The target is a NifU-family SUF system FeS assembly protein from Bacteria candidate phyla.

Target sequence: MDDLYRSELMEIYKDPSHHGNLNNPSVVLEKQNAFCGDKLHLSIKIKNNIIEDAKFEGSLCFVSIIGAEFLIEEIIGKTIEEAKKIDQKKLLELINLNLSTSRVACATLTLKALQEALKKYDKKD

Starting minibinder: GPKVEVVEDKPQRIVIQAQLGELIYHLVIRKHMVIIFKAVLKGGRYISLFVAETKDRKNAGEKLSKNAEAAEAQRMAGATEKTFQ

The two are predicted to dock like this:
């Protein structure tokens, strides 16, 4: 990881664009990583089968915040079906870091929450 | 004048470098933010690298345009050329 990319990730971490909580979400999901203790609250707004917005908050480490930010950046504007196709391989490619196994669990916490949230949303519809 | 180059062009991320001698700007453009780095290089190494500006994009999910961002990088590098030279 070069100095420029490291500085970029630090800027994202300092002021995450998607940090927060949506006022009127279509679906909410809380998830905790049993290995590192991270706790995530994910709120998603869906309109006409398109993910309009998403925000996250919680007790999250650096890698978990980066994972959440990159995932949300990727899913906004996508259909539910397109968002469901995002897997761990794609997310890790977007993050572009060499992560240990435990850090991969942190990086993918929000992805697992998204997958569960979309299943929950589909059951309501 | 400054040498402007698009060094990465992906749907989620565009990176533009504008170099004027030892002074380098890196514009890292993401869908929801732009981070502008100012750096000084000597002998191929950064002797300084810091965030000059961080901007939220007002229309999240707006498509990235390398041509528009390259024009912005050119304008920024030109504006600071007089300060550094």

All structures and binding effects here come from a prediction model and are presumably reasonable guesses, but none has been measured.

## Phe37His

Q: With the starting design as the baseline, what does Phe37His do to the binder?

A: Predicted affinity decreases. From the fourth strand, Phe37 rests against target helix residues Leu4, Ser7 and Glu8. Histidine keeps Leu4 and hydrogen-bonds to Ser7, but loses Glu8, while binder Leu49 leaves target Asp3 and Leu4. The new bond apparently cannot replace the larger, nonpolar ring's packing.

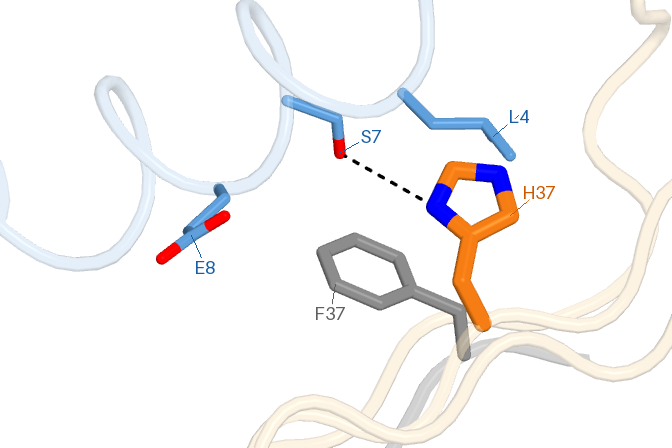
Phe37His beside target Leu4, Ser7 and Glu8, with the old side chain gray, the new one orange and target residues blue. Throughout, dashed lines are the polar contacts of just the one model drawn; the description keeps to bonds found in a majority of the models.

## Arg30Lys

Q: How does the binder fare with Arg30Lys, on its third strand?

A: The swap is expected to hurt. Arg30 forms salt bridges with target Glu8 and Glu73 and lies against Phe70. Lysine holds only Glu8, and the binder shifts on the target. Arginine's longer reach and broad charged tip are probably what let it span both glutamates.

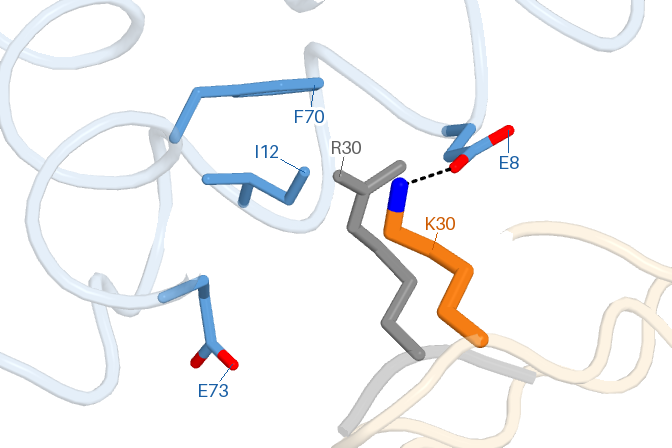
Arg30Lys with target Glu8, Ile12, Phe70 and Glu73.

## Arg13Leu

Q: What follows from Arg13Leu, on the binder's second strand?

A: A large predicted loss. Arg13 leans on target Tyr5 and forms a salt bridge with Glu8. With leucine, the model cannot place the binder reliably, so the new contacts are unknown. Losing the charge pair is a plausible cause.

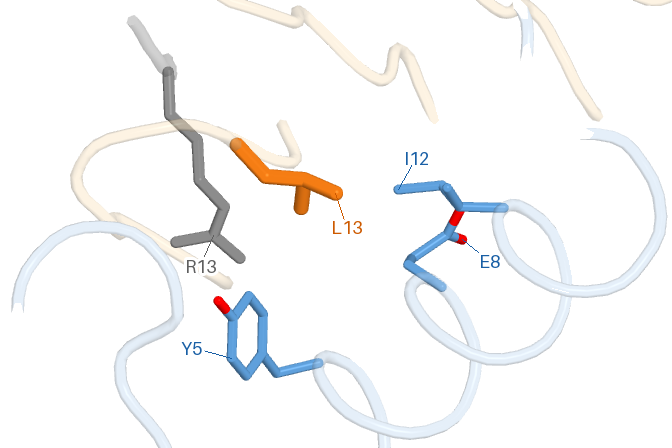
Arg13Leu near target Tyr5, Glu8 and Ile12.

## Lys31Tyr

Q: What happens with Lys31Tyr, in a binder loop?

A: Predicted affinity falls. Tyrosine touches target Glu73 just as lysine does, but its neighbors rearrange: binder Arg30 packs against target Glu8 and Ile12 instead of Glu73, and binder His32 trades packing with target His18 for Ser17. A positive charge may suit this spot beside a glutamate, even without a salt bridge.

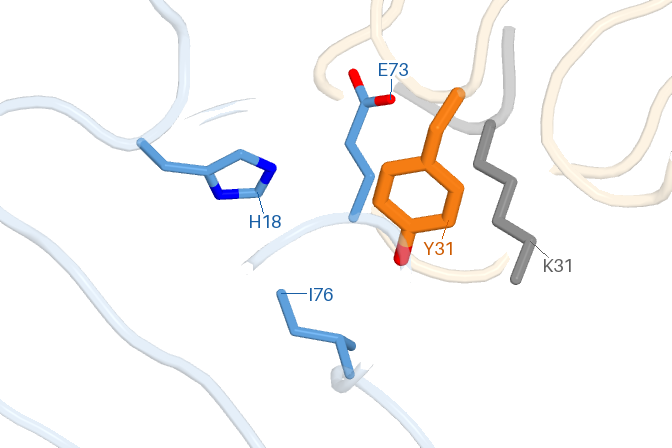
Lys31Tyr with target His18, Glu73 and Ile76.

## Lys31Leu

Q: And Lys31Leu, in the same binder loop?

A: This mutant is expected to hurt a great deal. The baseline's lysine meets target Glu73, whereas leucine leaves the whole docking arrangement uncertain. Both replacements remove the charge, which may explain their shared direction. The contacts do not show why leucine fares worse.

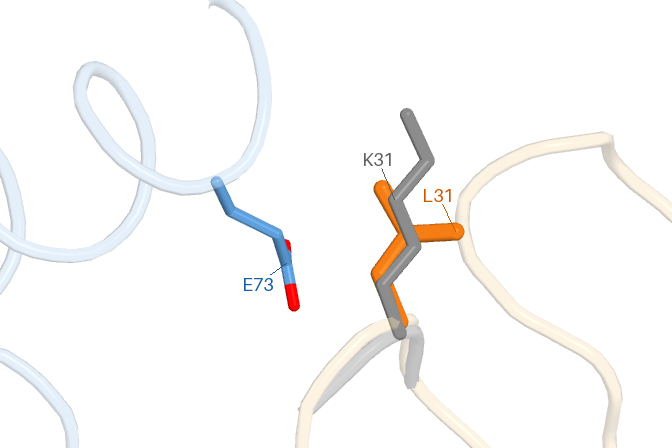
Lys31Leu beside target Glu73.

## Arg13Met

Q: What does Arg13Met do to the binder?

A: Predicted affinity drops sharply, and no dependable model of the complex emerges. Methionine is long and flexible and could in principle lie against target Tyr5, but it cannot replace arginine's salt bridge to target Glu8. Together with the leucine mutant, this suggests that nonpolar bulk is not enough here.

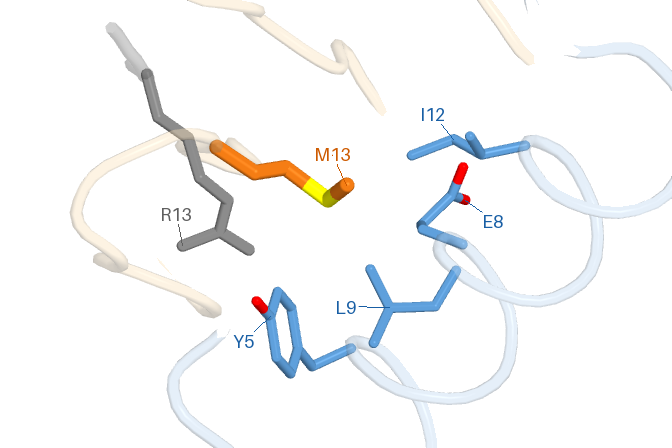
Arg13Met among target Tyr5, Glu8, Leu9 and Ile12.

## Val28Ala

Q: How does Val28Ala, on the binder's third strand, compare?

A: It brings a large predicted loss. Val28 sits against target Glu8, and with alanine the binder's position becomes uncertain. The two lost methyl groups may fill space beside the glutamate that binder Arg13 and Arg30 both hold.

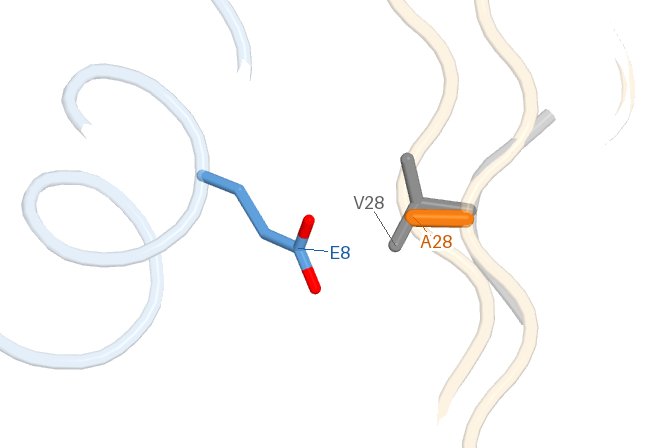
Val28Ala next to target Glu8.

## Arg30Asn

Q: What is the effect of Arg30Asn in the binder?

A: Predicted affinity decreases steeply, and the model finds no convincing fit. Asparagine is polar but short and neutral, so it cannot reproduce arginine's salt bridges to target Glu8 and Glu73. Lysine, which keeps the Glu8 pairing, costs less, suggesting that charge and reach both matter.

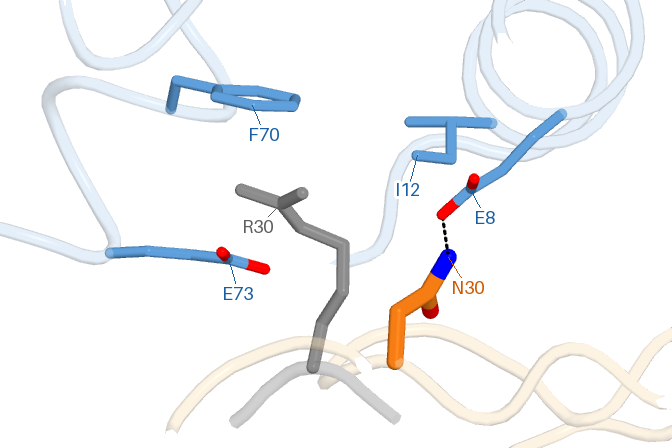
Arg30Asn with target Glu8, Ile12, Phe70 and Glu73.

## Ser48Ile

Q: What comes of Ser48Ile, on the binder's fifth strand?

A: Predicted affinity increases, and this mutant becomes the baseline. Serine has no consistent partner, whereas isoleucine reaches target Leu4. Binder Tyr46 also settles against Leu4, as binder Leu49 leaves it and Asp3. Farther along, binder Lys55 gains a hydrogen bond to the backbone of target Asp15, though binder Glu53 now sits near the like-charged target Glu11. Better nonpolar cover for Leu4 may contribute, and isoleucine also suits a strand.

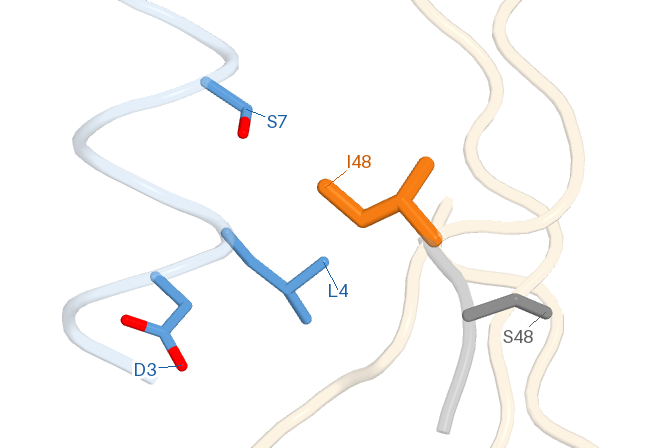
Ser48Ile with target Asp3, Leu4 and Ser7.

## Glu53Lys

Q: How does the new baseline respond to Glu53Lys, on the same strand?

A: With a predicted gain, so the swap joins Ser48Ile in the baseline. Binder Glu53 places a negative charge near target Glu11. Lysine instead forms a salt bridge with that glutamate, lies along it and hydrogen-bonds to its backbone. Turning repulsion into attraction likely outweighs the packing lost between binder Arg30 and target Glu73.

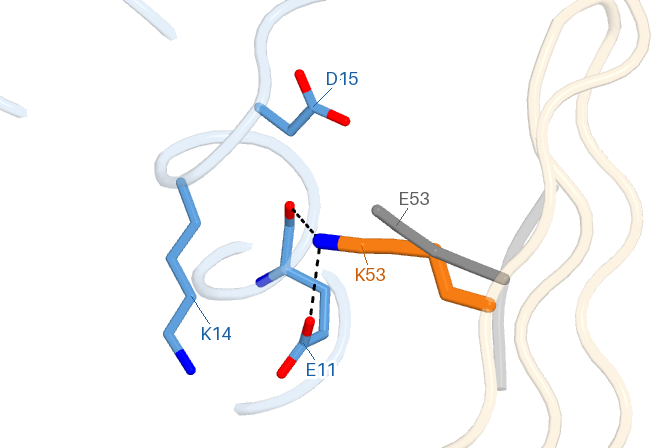
Glu53Lys near target Glu11, Lys14 and Asp15.

## Asn67His

Q: What about Asn67His, in a binder loop?

A: Predicted affinity is essentially unchanged, and the baseline keeps asparagine. Neither side chain makes lasting contact with the target, which probably explains the indifference.

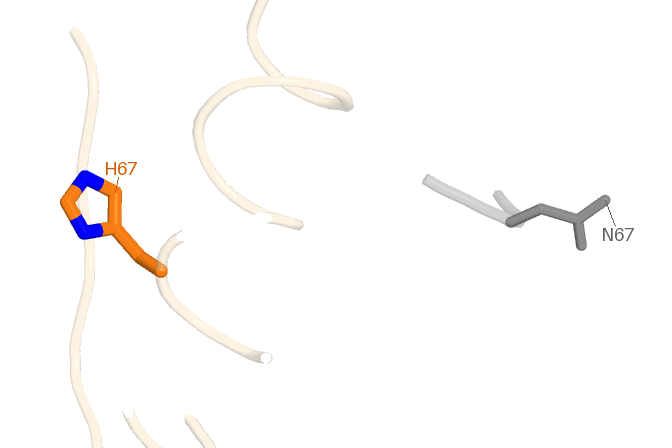
Asn67His, with the old binder overlaid on the new pose and no target residue near enough to draw.

## Phe37Val

Q: Where does Phe37Val leave the binder?

A: The swap is expected to hurt. Of target Leu4, Ser7 and Glu8, which phenylalanine covers, valine reaches only Ser7. Binder Ile48 also slips from target Leu4 to Asp3, and binder Lys53 loses its hydrogen bond to the backbone of target Glu11. Since both a polar ring and a small nonpolar group fall short, this position seems to need size and nonpolar surface together.

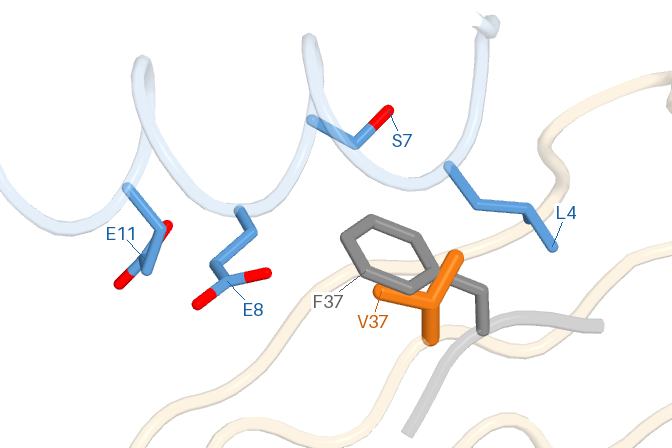
Phe37Val with target Leu4, Ser7, Glu8 and Glu11.

## Arg30Val

Q: What does the model make of Arg30Val in the binder?

A: It predicts a large loss and cannot settle on a bound arrangement. Valine suits a strand, but it offers no charge for target Glu8 or Glu73 and may be too short to reach Phe70. Like the lysine and asparagine mutants, it points to a need for a long, positive side chain.

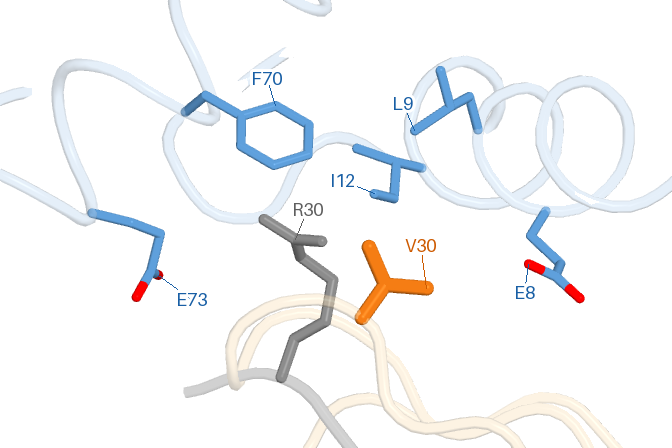
Arg30Val among target Glu8, Leu9, Ile12, Phe70 and Glu73.

## Val28Thr

Q: How does Val28Thr affect the binder?

A: Predicted affinity decreases greatly. Threonine has nearly valine's shape, with a hydroxyl replacing a methyl, yet it only grazes target Glu8. Binder Ile35 loses Glu8 too, binder Lys31 leaves target Glu73, and the backbone hydrogen bond from binder Tyr46 to target Asp3 disappears. Taken with the alanine mutant, this suggests a snug nonpolar fit, even though the partner is a glutamate.

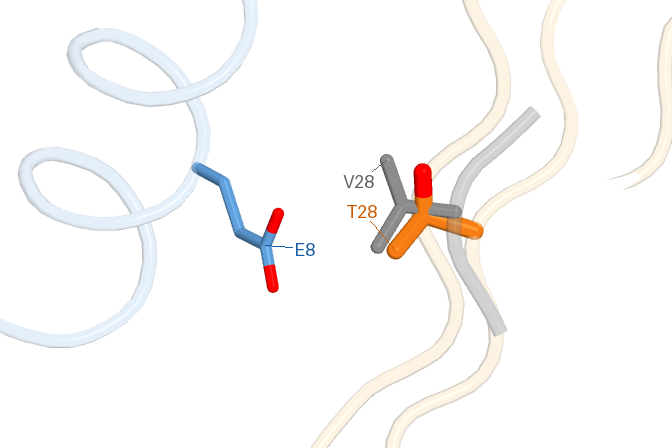
Val28Thr beside target Glu8.

## Tyr46His

Q: What results from Tyr46His, on the binder's fifth strand?

A: A large predicted loss. Tyr46 rests on target Leu4 and makes a backbone hydrogen bond to Asp3. Histidine instead touches and hydrogen-bonds to target Ser7, and the binder moves. Salt bridges from binder Arg45 to target Asp3 and from binder Lys53 to target Glu11 break, and binder Ile48 leaves target Leu4. The larger ring may help hold the strand in register along the helix.

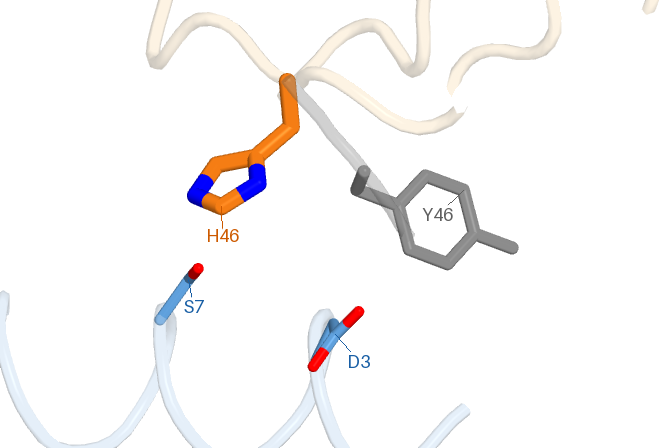
Tyr46His with target Asp3 and Ser7, the old binder superimposed on the new pose.

## Arg45Lys

Q: How does Arg45Lys, next door on that strand, turn out?

A: It is expected to help, and the baseline takes it on. Arg45 forms a salt bridge with target Asp3 but also lies near the positively charged target Arg6. Lysine only brushes Asp3 and no longer crowds Arg6. Elsewhere, binder Arg30 regains its packing against target Glu73, and binder His32 adds a backbone hydrogen bond to target Ser17. Eased repulsion and these distant adjustments may outweigh the lost salt bridge.

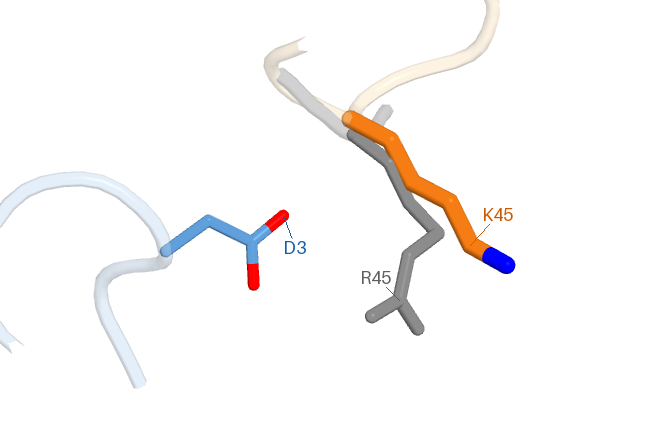
Arg45Lys next to target Asp3.

## Met33Tyr

Q: What does Met33Tyr, on the binder's fourth strand, bring?

A: Predicted affinity falls a long way, so methionine stays. Both side chains touch target Ile12. With tyrosine, however, binder Arg30 and Lys31 stop packing against target Glu73, and binder His32 loses its bond to target Ser17. Binder Lys53 gains a hydrogen bond to the backbone of target Asp15, apparently too little to compensate. The rigid ring may displace the adjoining loop where flexible methionine fits.

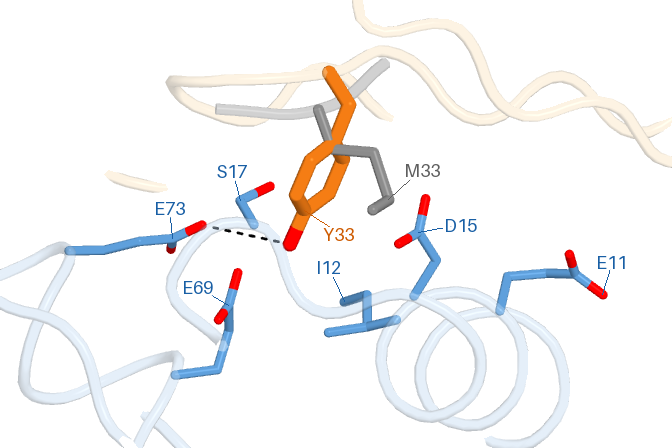
Met33Tyr amid target Glu11, Ile12, Asp15, Ser17, Glu69 and Glu73.

## The resulting design

The best design combines Ser48Ile, Glu53Lys and Arg45Lys. Its predicted affinity is far higher than that of the starting design, and its interface is modelled with confidence.

Final sequence: GPKVEVVEDKPQRIVIQAQLGELIYHLVIRKHMVIIFKAVLKGGKYIILFVAKTKDRKNAGEKLSKNAEAAEAQRMAGATEKTFQ

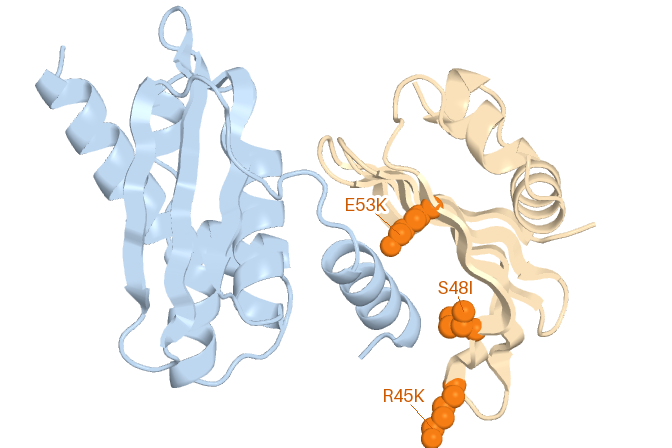
The whole final complex, with the target pale blue, the binder pale orange and side chains that differ from the start as orange spheres.

## What the target wants

The predictions favor a binder sheet lying along the target helix from Asp3 to Ile12, with positive side chains meeting the target's acids. Binder Arg13 pairs with target Glu8, binder Arg30 spans target Glu8 and Glu73, and binder Lys53 pairs with target Glu11. In the loops, binder Lys31 lies against target Glu73, binder His32 meets target Ser17 and His18, and binder Lys55 pairs with target Asp15, though the last two binder positions are untested.

Between these charges, the predictions favor well-fitted packing: binder Val28 against target Glu8, flexible binder Met33 against target Ile12, and the large rings of binder Phe37 and Tyr46 over target Leu4. Isoleucine is preferred to serine at binder position 48, although its contact with target Leu4 does not persist in the final model.

The predicted losses argue against removing the charge at binder positions 13, 30 and 31, shortening Arg30, making positions 28, 37 and 46 smaller or more polar, and putting tyrosine at 33. Like charges near target Glu11 and Arg6 also seem best avoided: at binder position 45, the predictions favor lysine even at the cost of a salt bridge.